# Side-chain replacements in a minibinder against ComFB

A tyrosine is the only aromatic residue in the site studied here on late competence development protein ComFB. It sits on a helix rich in alanine and isoleucine, with charged residues around the edges of the site. Nothing was measured: the structures were predicted, and every statement about binding was inferred from them.

Target sequence: MYVVKNLMEEVVQKYYEKIIDELDVCKCEKCKADVMALALNRLPPRYCVTEEGKMYVKLKELEIQFEIDIIAALAAAAYIVKNNMRHEERDCKNEM

Starting binder, 83 residues: SRRRRKRRLARRAKREARRRVRRARRRLGMSEEELEQAIEIAERMVDRFVALGLEEALEYFLEFLDKNPDVIVRLARRVIRER

Here is the predicted structure of the unmutated complex.
């Protein structure tokens, strides 16, 4: 019943979905995973103990400072994926 | 030093971010309070890029602000609403 989770994984994914279209970066599964990993590695983890279903309410109460950090980390990650060491991987841009 | 160089880059990027948010005020219908909050948020994001050692992405972020100021304005409106 009790599960230890890093809250940031769920929160960062929620923000990714909200802003990815505005970031002008490939949305394929590989590029999504790269953006998520880069952003999460630049954010402090927030481990919590959860009972299933209760974690959702806590997400709505995140402070604005954490939201700012998450958006900045996602934008920076998108930059890295779009323009730097991931050029060879951009062949997945077509998502076929 | 690296620390002094980072501070100079941050100050310059914050000036640019302020200009870009101010240019969006009329287009997005921001009140004075909303504008002030949006500027603060943009400046905090610049500080975050520098803290993460991603100074090379600052120009990308400034371009993002020009094209998509709505993200910052939505955060500013949320901050004001949740006071």
């Amino acid at each position: 019943m009790y599960v230890v989770k890093n809250l940031m994984e769920e929160v960062v994914q929620k923000y990714y979905e909200k802003i990815i279209d505005e970031l002008d970066v490939c949305k394929c599964e590989k590029c999504k995973a790269d953006v998520m990993a880069l952003a999460l590695n630049r954010l402090p983890p927030r481990y919590c103990v959860t009972e299933e279903g209760k974690m959702y309410v806590k997400l709505k109460e995140l402070e604005i400072q954490f939201e700012i950090d998450i958006i900045a980390a996602l934008a920076a990650a998108a930059y890295i994926v779009k323009n730097n060491m991931r050029h060879e991987e951009r062949d997945c841009k077509n998502e076929m | 030093s690296r620390r002094r160089r980072k501070r100079r880059l941050a100050r310059r990027a914050k000036r640019e971010a302020r200009r870009r948010v101010r240019r969006a005020r009329r287009r997005l219908g921001m009140s004075e309070e909303e504008l002030e909050q949006a500027i603060e948020i943009a400046e905090r994001m610049v500080d975050r890029f520098v803290a993460l050692g991603l100074e090379e992405a600052l120009e990308y972020f400034l371009e993002f602000l020009d094209k998509n100021p709505d993200v910052i304005v939505r955060l500013a409106r949320r901050v004001i609403r949740e006071r």

The binder faced the target with its second, third and fourth helices. Each variant was made from, and compared with, the best design so far, called the baseline. All replacements were in the binder.

## 1. Positions 49 and 56

This variant carried histidine in place of Phe49 and tyrosine in place of Glu56. Phe49, on helix 2, had covered target Ala72, Ala75 and Ala76, while Glu56, on helix 3, had grazed target Tyr79. The calculation disfavored the variant and gave no reliable binding geometry. Polar histidine may suit an alanine patch poorly, but neither replacement was tested alone.

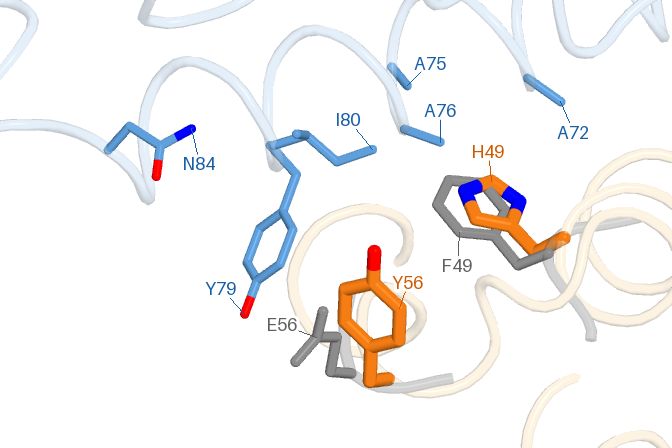
Histidine in place of Phe49 and tyrosine in place of Glu56, with old side chains gray, new ones orange, and target residues including Ala72, Ala75, Ala76 and Tyr79 blue. Dashes in these pictures mark polar contacts in a single prediction; the text counts only contacts that most of the models share.

## 2. Position 74

Glutamine was put in place of Arg74, a helix 4 residue in marginal contact with target Glu22. The result was inferior by the score, and its placement was uncertain. So faint an original contact did little to explain this.

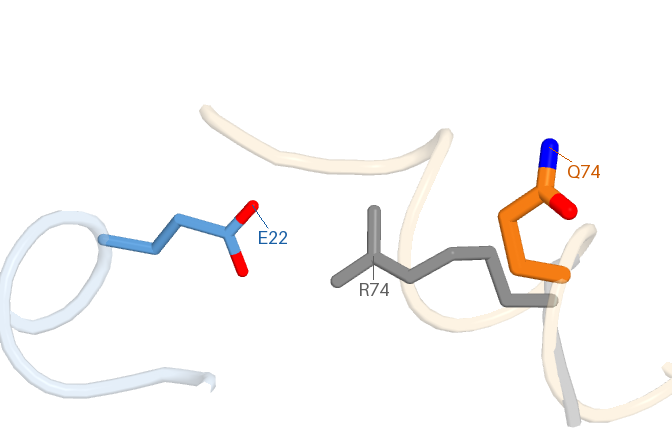
Glutamine in place of Arg74 near target Glu22, with the variant laid onto the earlier pose.

## 3. Positions 56 and 68

Histidine in place of Glu56, at the fringe of target Tyr79, was combined with phenylalanine in place of Asn68, a loop residue resting on target Glu22. The pair was disfavored, and no dependable complex emerged. A large nonpolar ring could be a poor neighbor for a carboxylate, although either replacement might have been responsible.

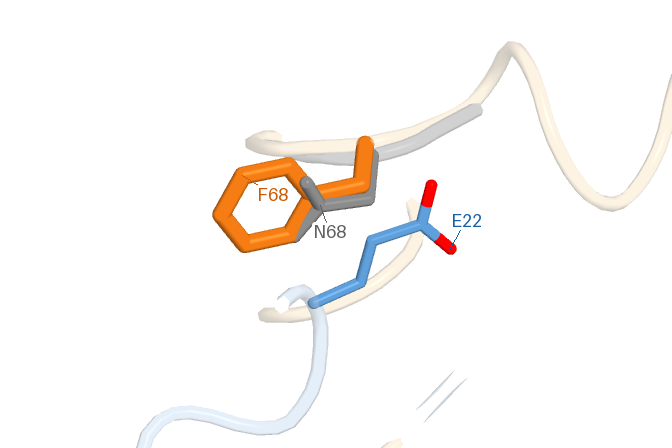
Phenylalanine in place of Asn68 near target Glu22, with the variant overlaid on the earlier pose.

## 4. Position 78

Alanine stood in place of Arg78, which had formed a salt bridge from helix 4 to target Glu67. This variant was inferior by the score and could not be docked with confidence. Alanine has neither the charge nor the reach for that bridge, a likely cause.

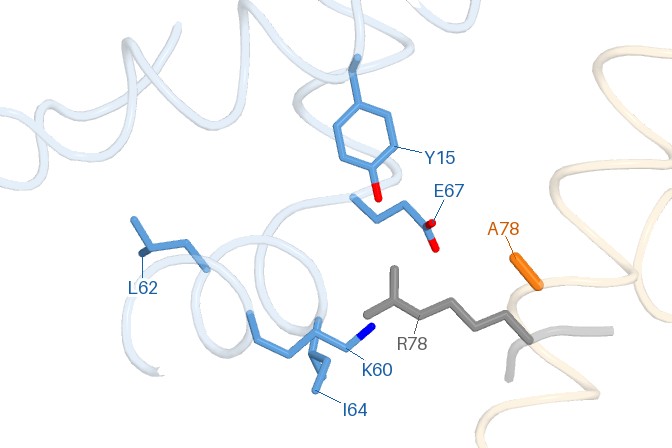
Alanine in place of Arg78, with target residues including Leu62, Ile64 and Glu67.

## 5. Positions 52 and 56

Valine was introduced in place of both Leu52, which lay against target Arg42 from the end of helix 2, and Glu56, which skimmed target Tyr79. The calculation disfavored the combination and left its position unresolved. Valine is shorter than either residue and less comfortable in a helix, so either site could have suffered.

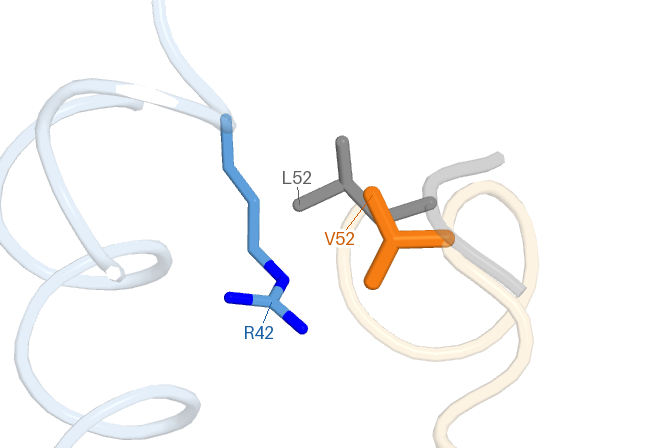
Valine in place of Leu52 beside target Arg42.

## 6. Position 55

Proline went in place of Glu55, at the start of helix 3, where the glutamate had made no lasting target contact. The variant was superior by the score and became the baseline.

The proline also stayed clear of the target, but contacts shifted elsewhere. Binder Arg44 gained a hydrogen bond to target Gln65, binder Leu52 reached target Ala72, and binder Phe61 met target Ala75, while binder Met45 left target Ala72. Proline is well suited to the first turn of a helix and may have steadied the adjacent binding surface.

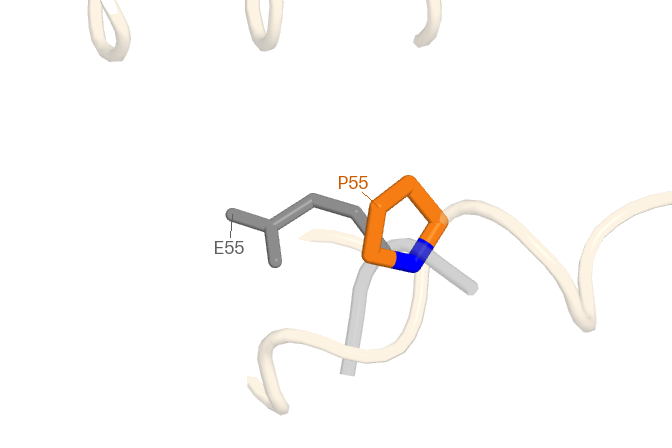
Proline in place of Glu55, with no target residue near enough to be drawn.

## 7. Positions 60 and 70

This variant had phenylalanine in place of Tyr60 and glycine in place of Asp70. Tyr60, on helix 3, had lain against target Tyr79 and hydrogen-bonded to the backbone of target Leu23, whereas Asp70, on helix 4, had no steady partner on the target. The calculation disfavored the pair.

The phenylalanine touched target Leu23, Ala75, Ala78, Tyr79 and Lys82 but could not make the hydrogen bond, and the glycine remained out of contact. The missing hydroxyl, a helix loosened by glycine, or both may have outweighed the broader packing.

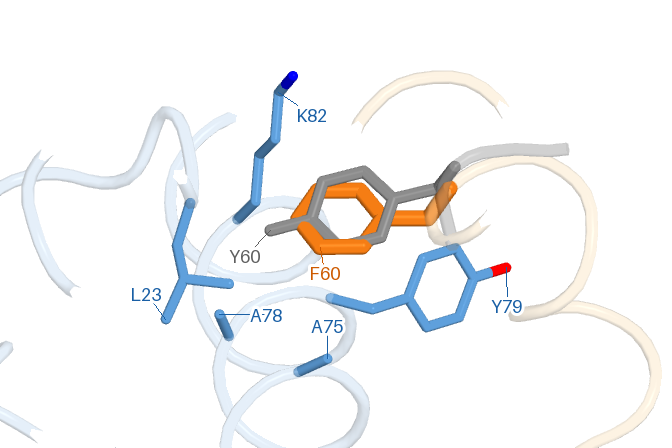
Phenylalanine in place of Tyr60 among target Leu23, Ala75, Ala78, Tyr79 and Lys82.

## 8. Position 74

Leucine was tried in place of Arg74, which in this baseline formed a salt bridge with target Glu67 while lying near the like charge of target Lys18. The score was essentially unchanged, and the baseline was kept.

Leucine made no persistent target contact, so an attraction and a repulsion may have been lost together. Binder Tyr60 also moved its hydrogen bond from the backbone of target Leu23 to that of Asp24, and touched target Asp24 and Ala78. The contacts did not explain why glutamine had fared worse in the earlier baseline.

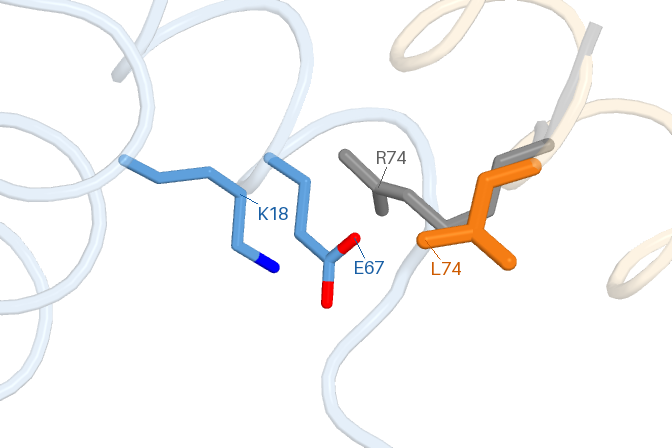
Leucine in place of Arg74, with target Lys18 and Glu67.

## 9. Position 60

Histidine in place of Tyr60 altered the ring that linked target Tyr79 with the backbone of target Leu23. The variant was far inferior by the score.

Histidine still touched target Tyr79 but lost the backbone bond, probably for lack of reach. Hydrogen bonds from binder Arg44 to target Gln65 and from binder Arg78 to the target Leu62 backbone also disappeared, as did the contact of binder Val79 with target Ile64. These distant losses suggested that Tyr60 helped to seat the whole binder.

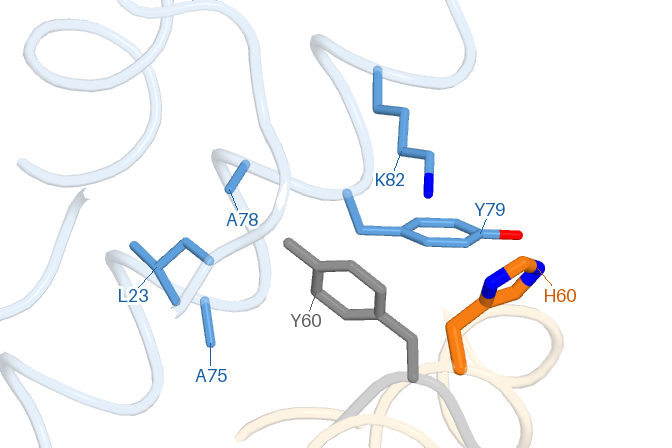
Histidine in place of Tyr60, with target residues including Leu23 and Tyr79.

## 10. Position 61

Tyrosine was put in place of Phe61, a helix 3 residue resting on target Ala75. The calculation strongly disfavored it and produced no trustworthy arrangement. The alanine side chain offers nothing to a hydroxyl, and the space may fit a plain phenyl ring closely.

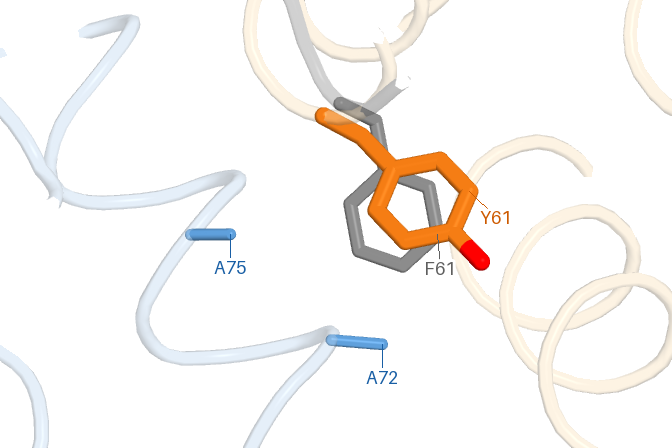
Tyrosine in place of Phe61 beside target Ala72 and Ala75.

## 11. Positions 61 and 82

Methionine in place of Phe61, the ring on target Ala75, accompanied leucine in place of Glu82, which lay on helix 4 near the like charge of target Glu61. This variant was inferior by a wide margin, with no reliable placement. Any relief of repulsion was evidently insufficient. Flexible methionine may have filled the ring's space poorly, though its effect was not isolated.

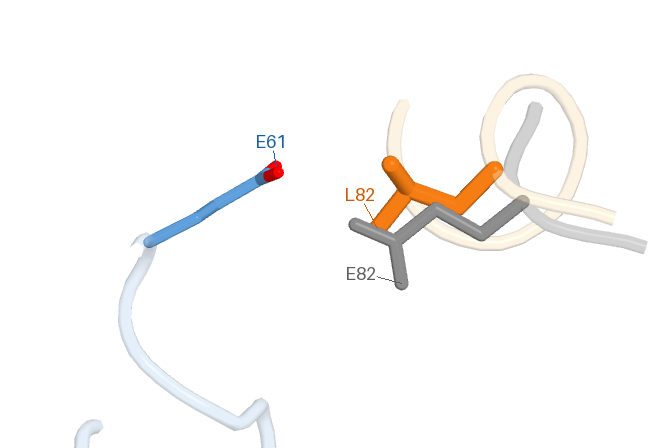
Leucine in place of Glu82 near target Glu61, with the variant laid onto the earlier pose.

## 12. Positions 49 and 67

Here leucine stood in place of Phe49, which spanned target Ala72, Ala75 and Ala76, and arginine in place of Lys67, a helix 3 residue with no regular target contact. The pair was heavily disfavored, and the predicted complex was uncertain. Leucine, like histidine, is smaller than phenylalanine and may have covered the alanines incompletely, but the second replacement left the cause open.

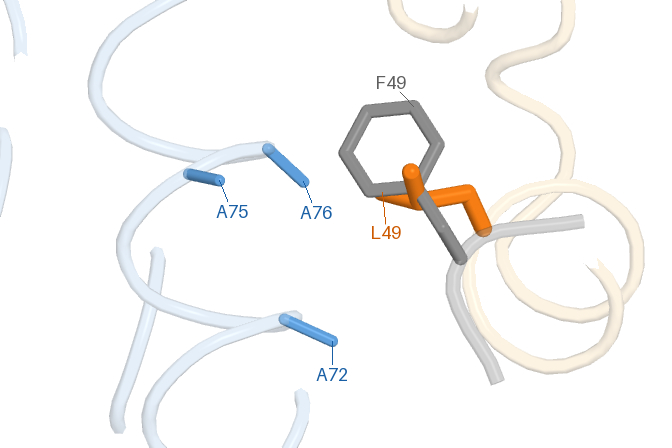
Leucine in place of Phe49 over target Ala72, Ala75 and Ala76.

## 13. Position 78

Glutamate was introduced in place of Arg78. Besides bridging to target Glu67, the arginine had hydrogen-bonded to the target Leu62 backbone and lain along target Leu62 and Ile64. The variant was inferior by the score.

Glutamate kept none of these interactions and brought a like charge close to target Glu67. Binder Arg44 also lost its bond to target Gln65, and binder Val79 parted from target Ile64. Together with the alanine result, this suggested a preference for a long, positive side chain.

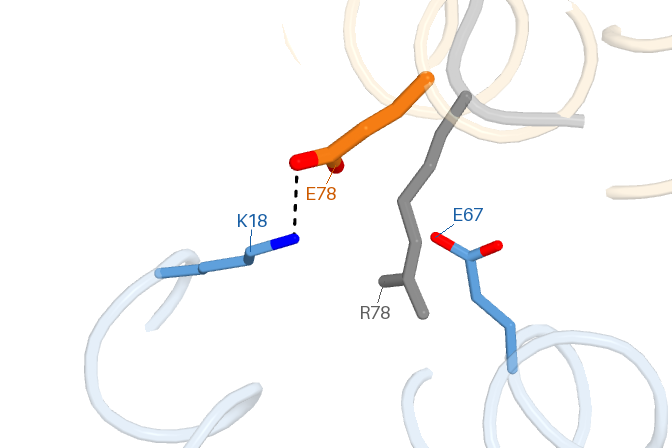
Glutamate in place of Arg78 with target Lys18 and Glu67, the old binder being laid onto the new pose.

## 14. Positions 56 and 60

This variant combined valine in place of Glu56 with phenylalanine in place of Tyr60. Both original residues had lain against target Tyr79, and Tyr60 had also bonded to the target Leu23 backbone. The calculation disfavored it.

Both new residues still touched target Tyr79, and phenylalanine met target Leu23 without a hydrogen bond. Every variant at position 60 lost that bond, which pointed to the hydroxyl, although valine may have contributed here.

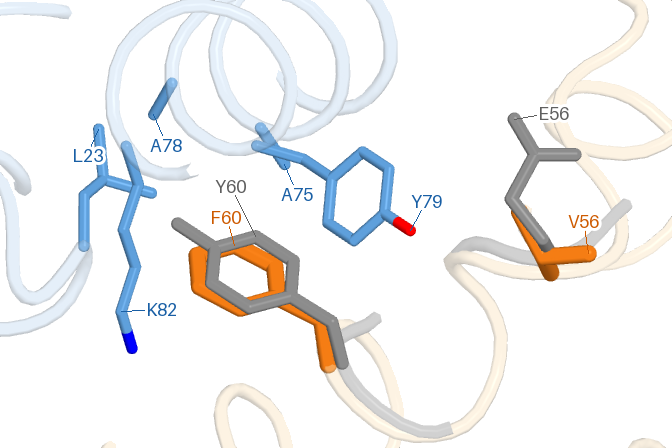
Phenylalanine in place of Tyr60 and valine in place of Glu56, with target residues including Leu23 and Tyr79.

## 15. Positions 20 and 64

Isoleucine went in place of Arg20, on helix 1 and without steady target contact, and tyrosine in place of Phe64, which lay on helix 3 against target Glu22 and Leu23. The variant was superior by the score, and both replacements entered the baseline.

Isoleucine stayed off the interface, and the new tyrosine kept the same partners. Binder Tyr60 gained packing against target Leu23 and Ala78 and shifted its hydrogen bond from the target Leu23 backbone to that of Asp24. A hydroxyl may suit the partly polar edge near position 64, but the credit could not be divided between the replacements.

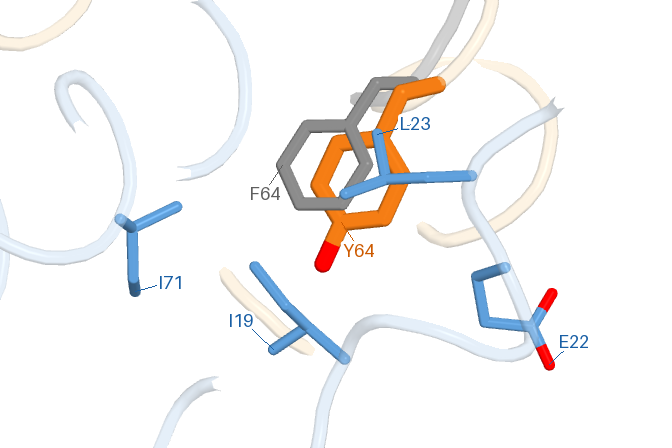
Tyrosine in place of Phe64 beside target Ile19, Glu22, Leu23 and Ile71.

## 16. Positions 67 and 75

Arginine in place of Lys67, which lacked a steady target partner, was paired with methionine in place of Leu75, which rested on target Glu67 from helix 4. The calculation favored this variant, and both replacements were retained.

Arginine only brushed target Glu22, whereas methionine lay across target Ile64, Glu67 and Ile68. Binder Phe61 gained contact with target Ala72, and the hydrogen bond of binder Tyr60 returned from target Asp24 to the Leu23 backbone. Methionine's longer, flexible chain plausibly fitted the isoleucines better, though it was not tested alone. Arginine's presence here also made the leucine the likelier liability in variant 12.

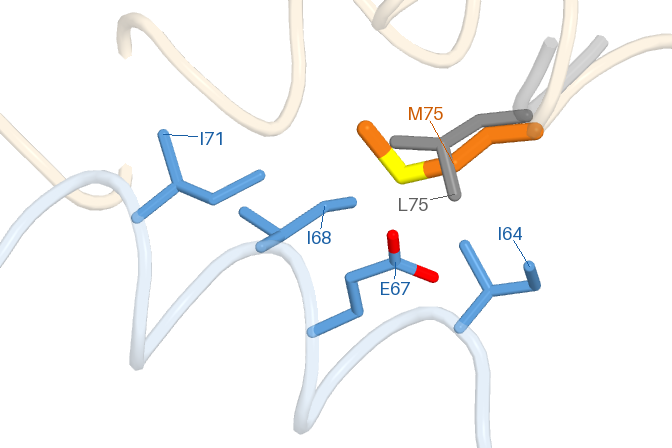
Methionine in place of Leu75, with target Ile64, Glu67, Ile68 and Ile71.

## The overall best design

Variant 16 was the best design. It was far superior to the start by the score, and its interface was predicted with confidence. It carried binder Ile20, Pro55, Tyr64, Arg67 and Met75.

Final sequence: SRRRRKRRLARRAKREARRIVRRARRRLGMSEEELEQAIEIAERMVDRFVALGLPEALEYFLEYLDRNPDVIVRMARRVIRER

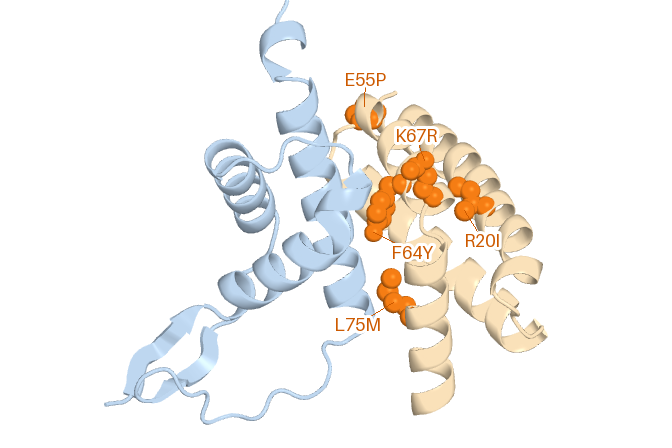
The final complex, with the target pale blue, the binder pale orange, and side chains that differ from the start as orange spheres.

## What the predictions favored

At the center, the predictions favored phenylalanine at binder positions 49 and 61, covering target Ala72, Ala75 and Ala76. They favored tyrosine at position 60, with its ring against target Tyr79 and its hydroxyl reaching the backbone near target Leu23. At the acidic end of the site, they favored arginine at position 78, which in the final model bridged to target Glu61 and Glu67.

Binder Met45 and Val79 added nonpolar cover for the target's isoleucines, while binder Arg44 and Arg48 paired with target Gln65 and Asp69, respectively; these four were never varied. Proline at binder position 55 was favored on its own, and Tyr64 and Met75 only as members of pairs.

The calculations argued against smaller or more polar side chains over the alanines, loss of the binder Tyr60 hydroxyl, and a short or acidic residue at position 78.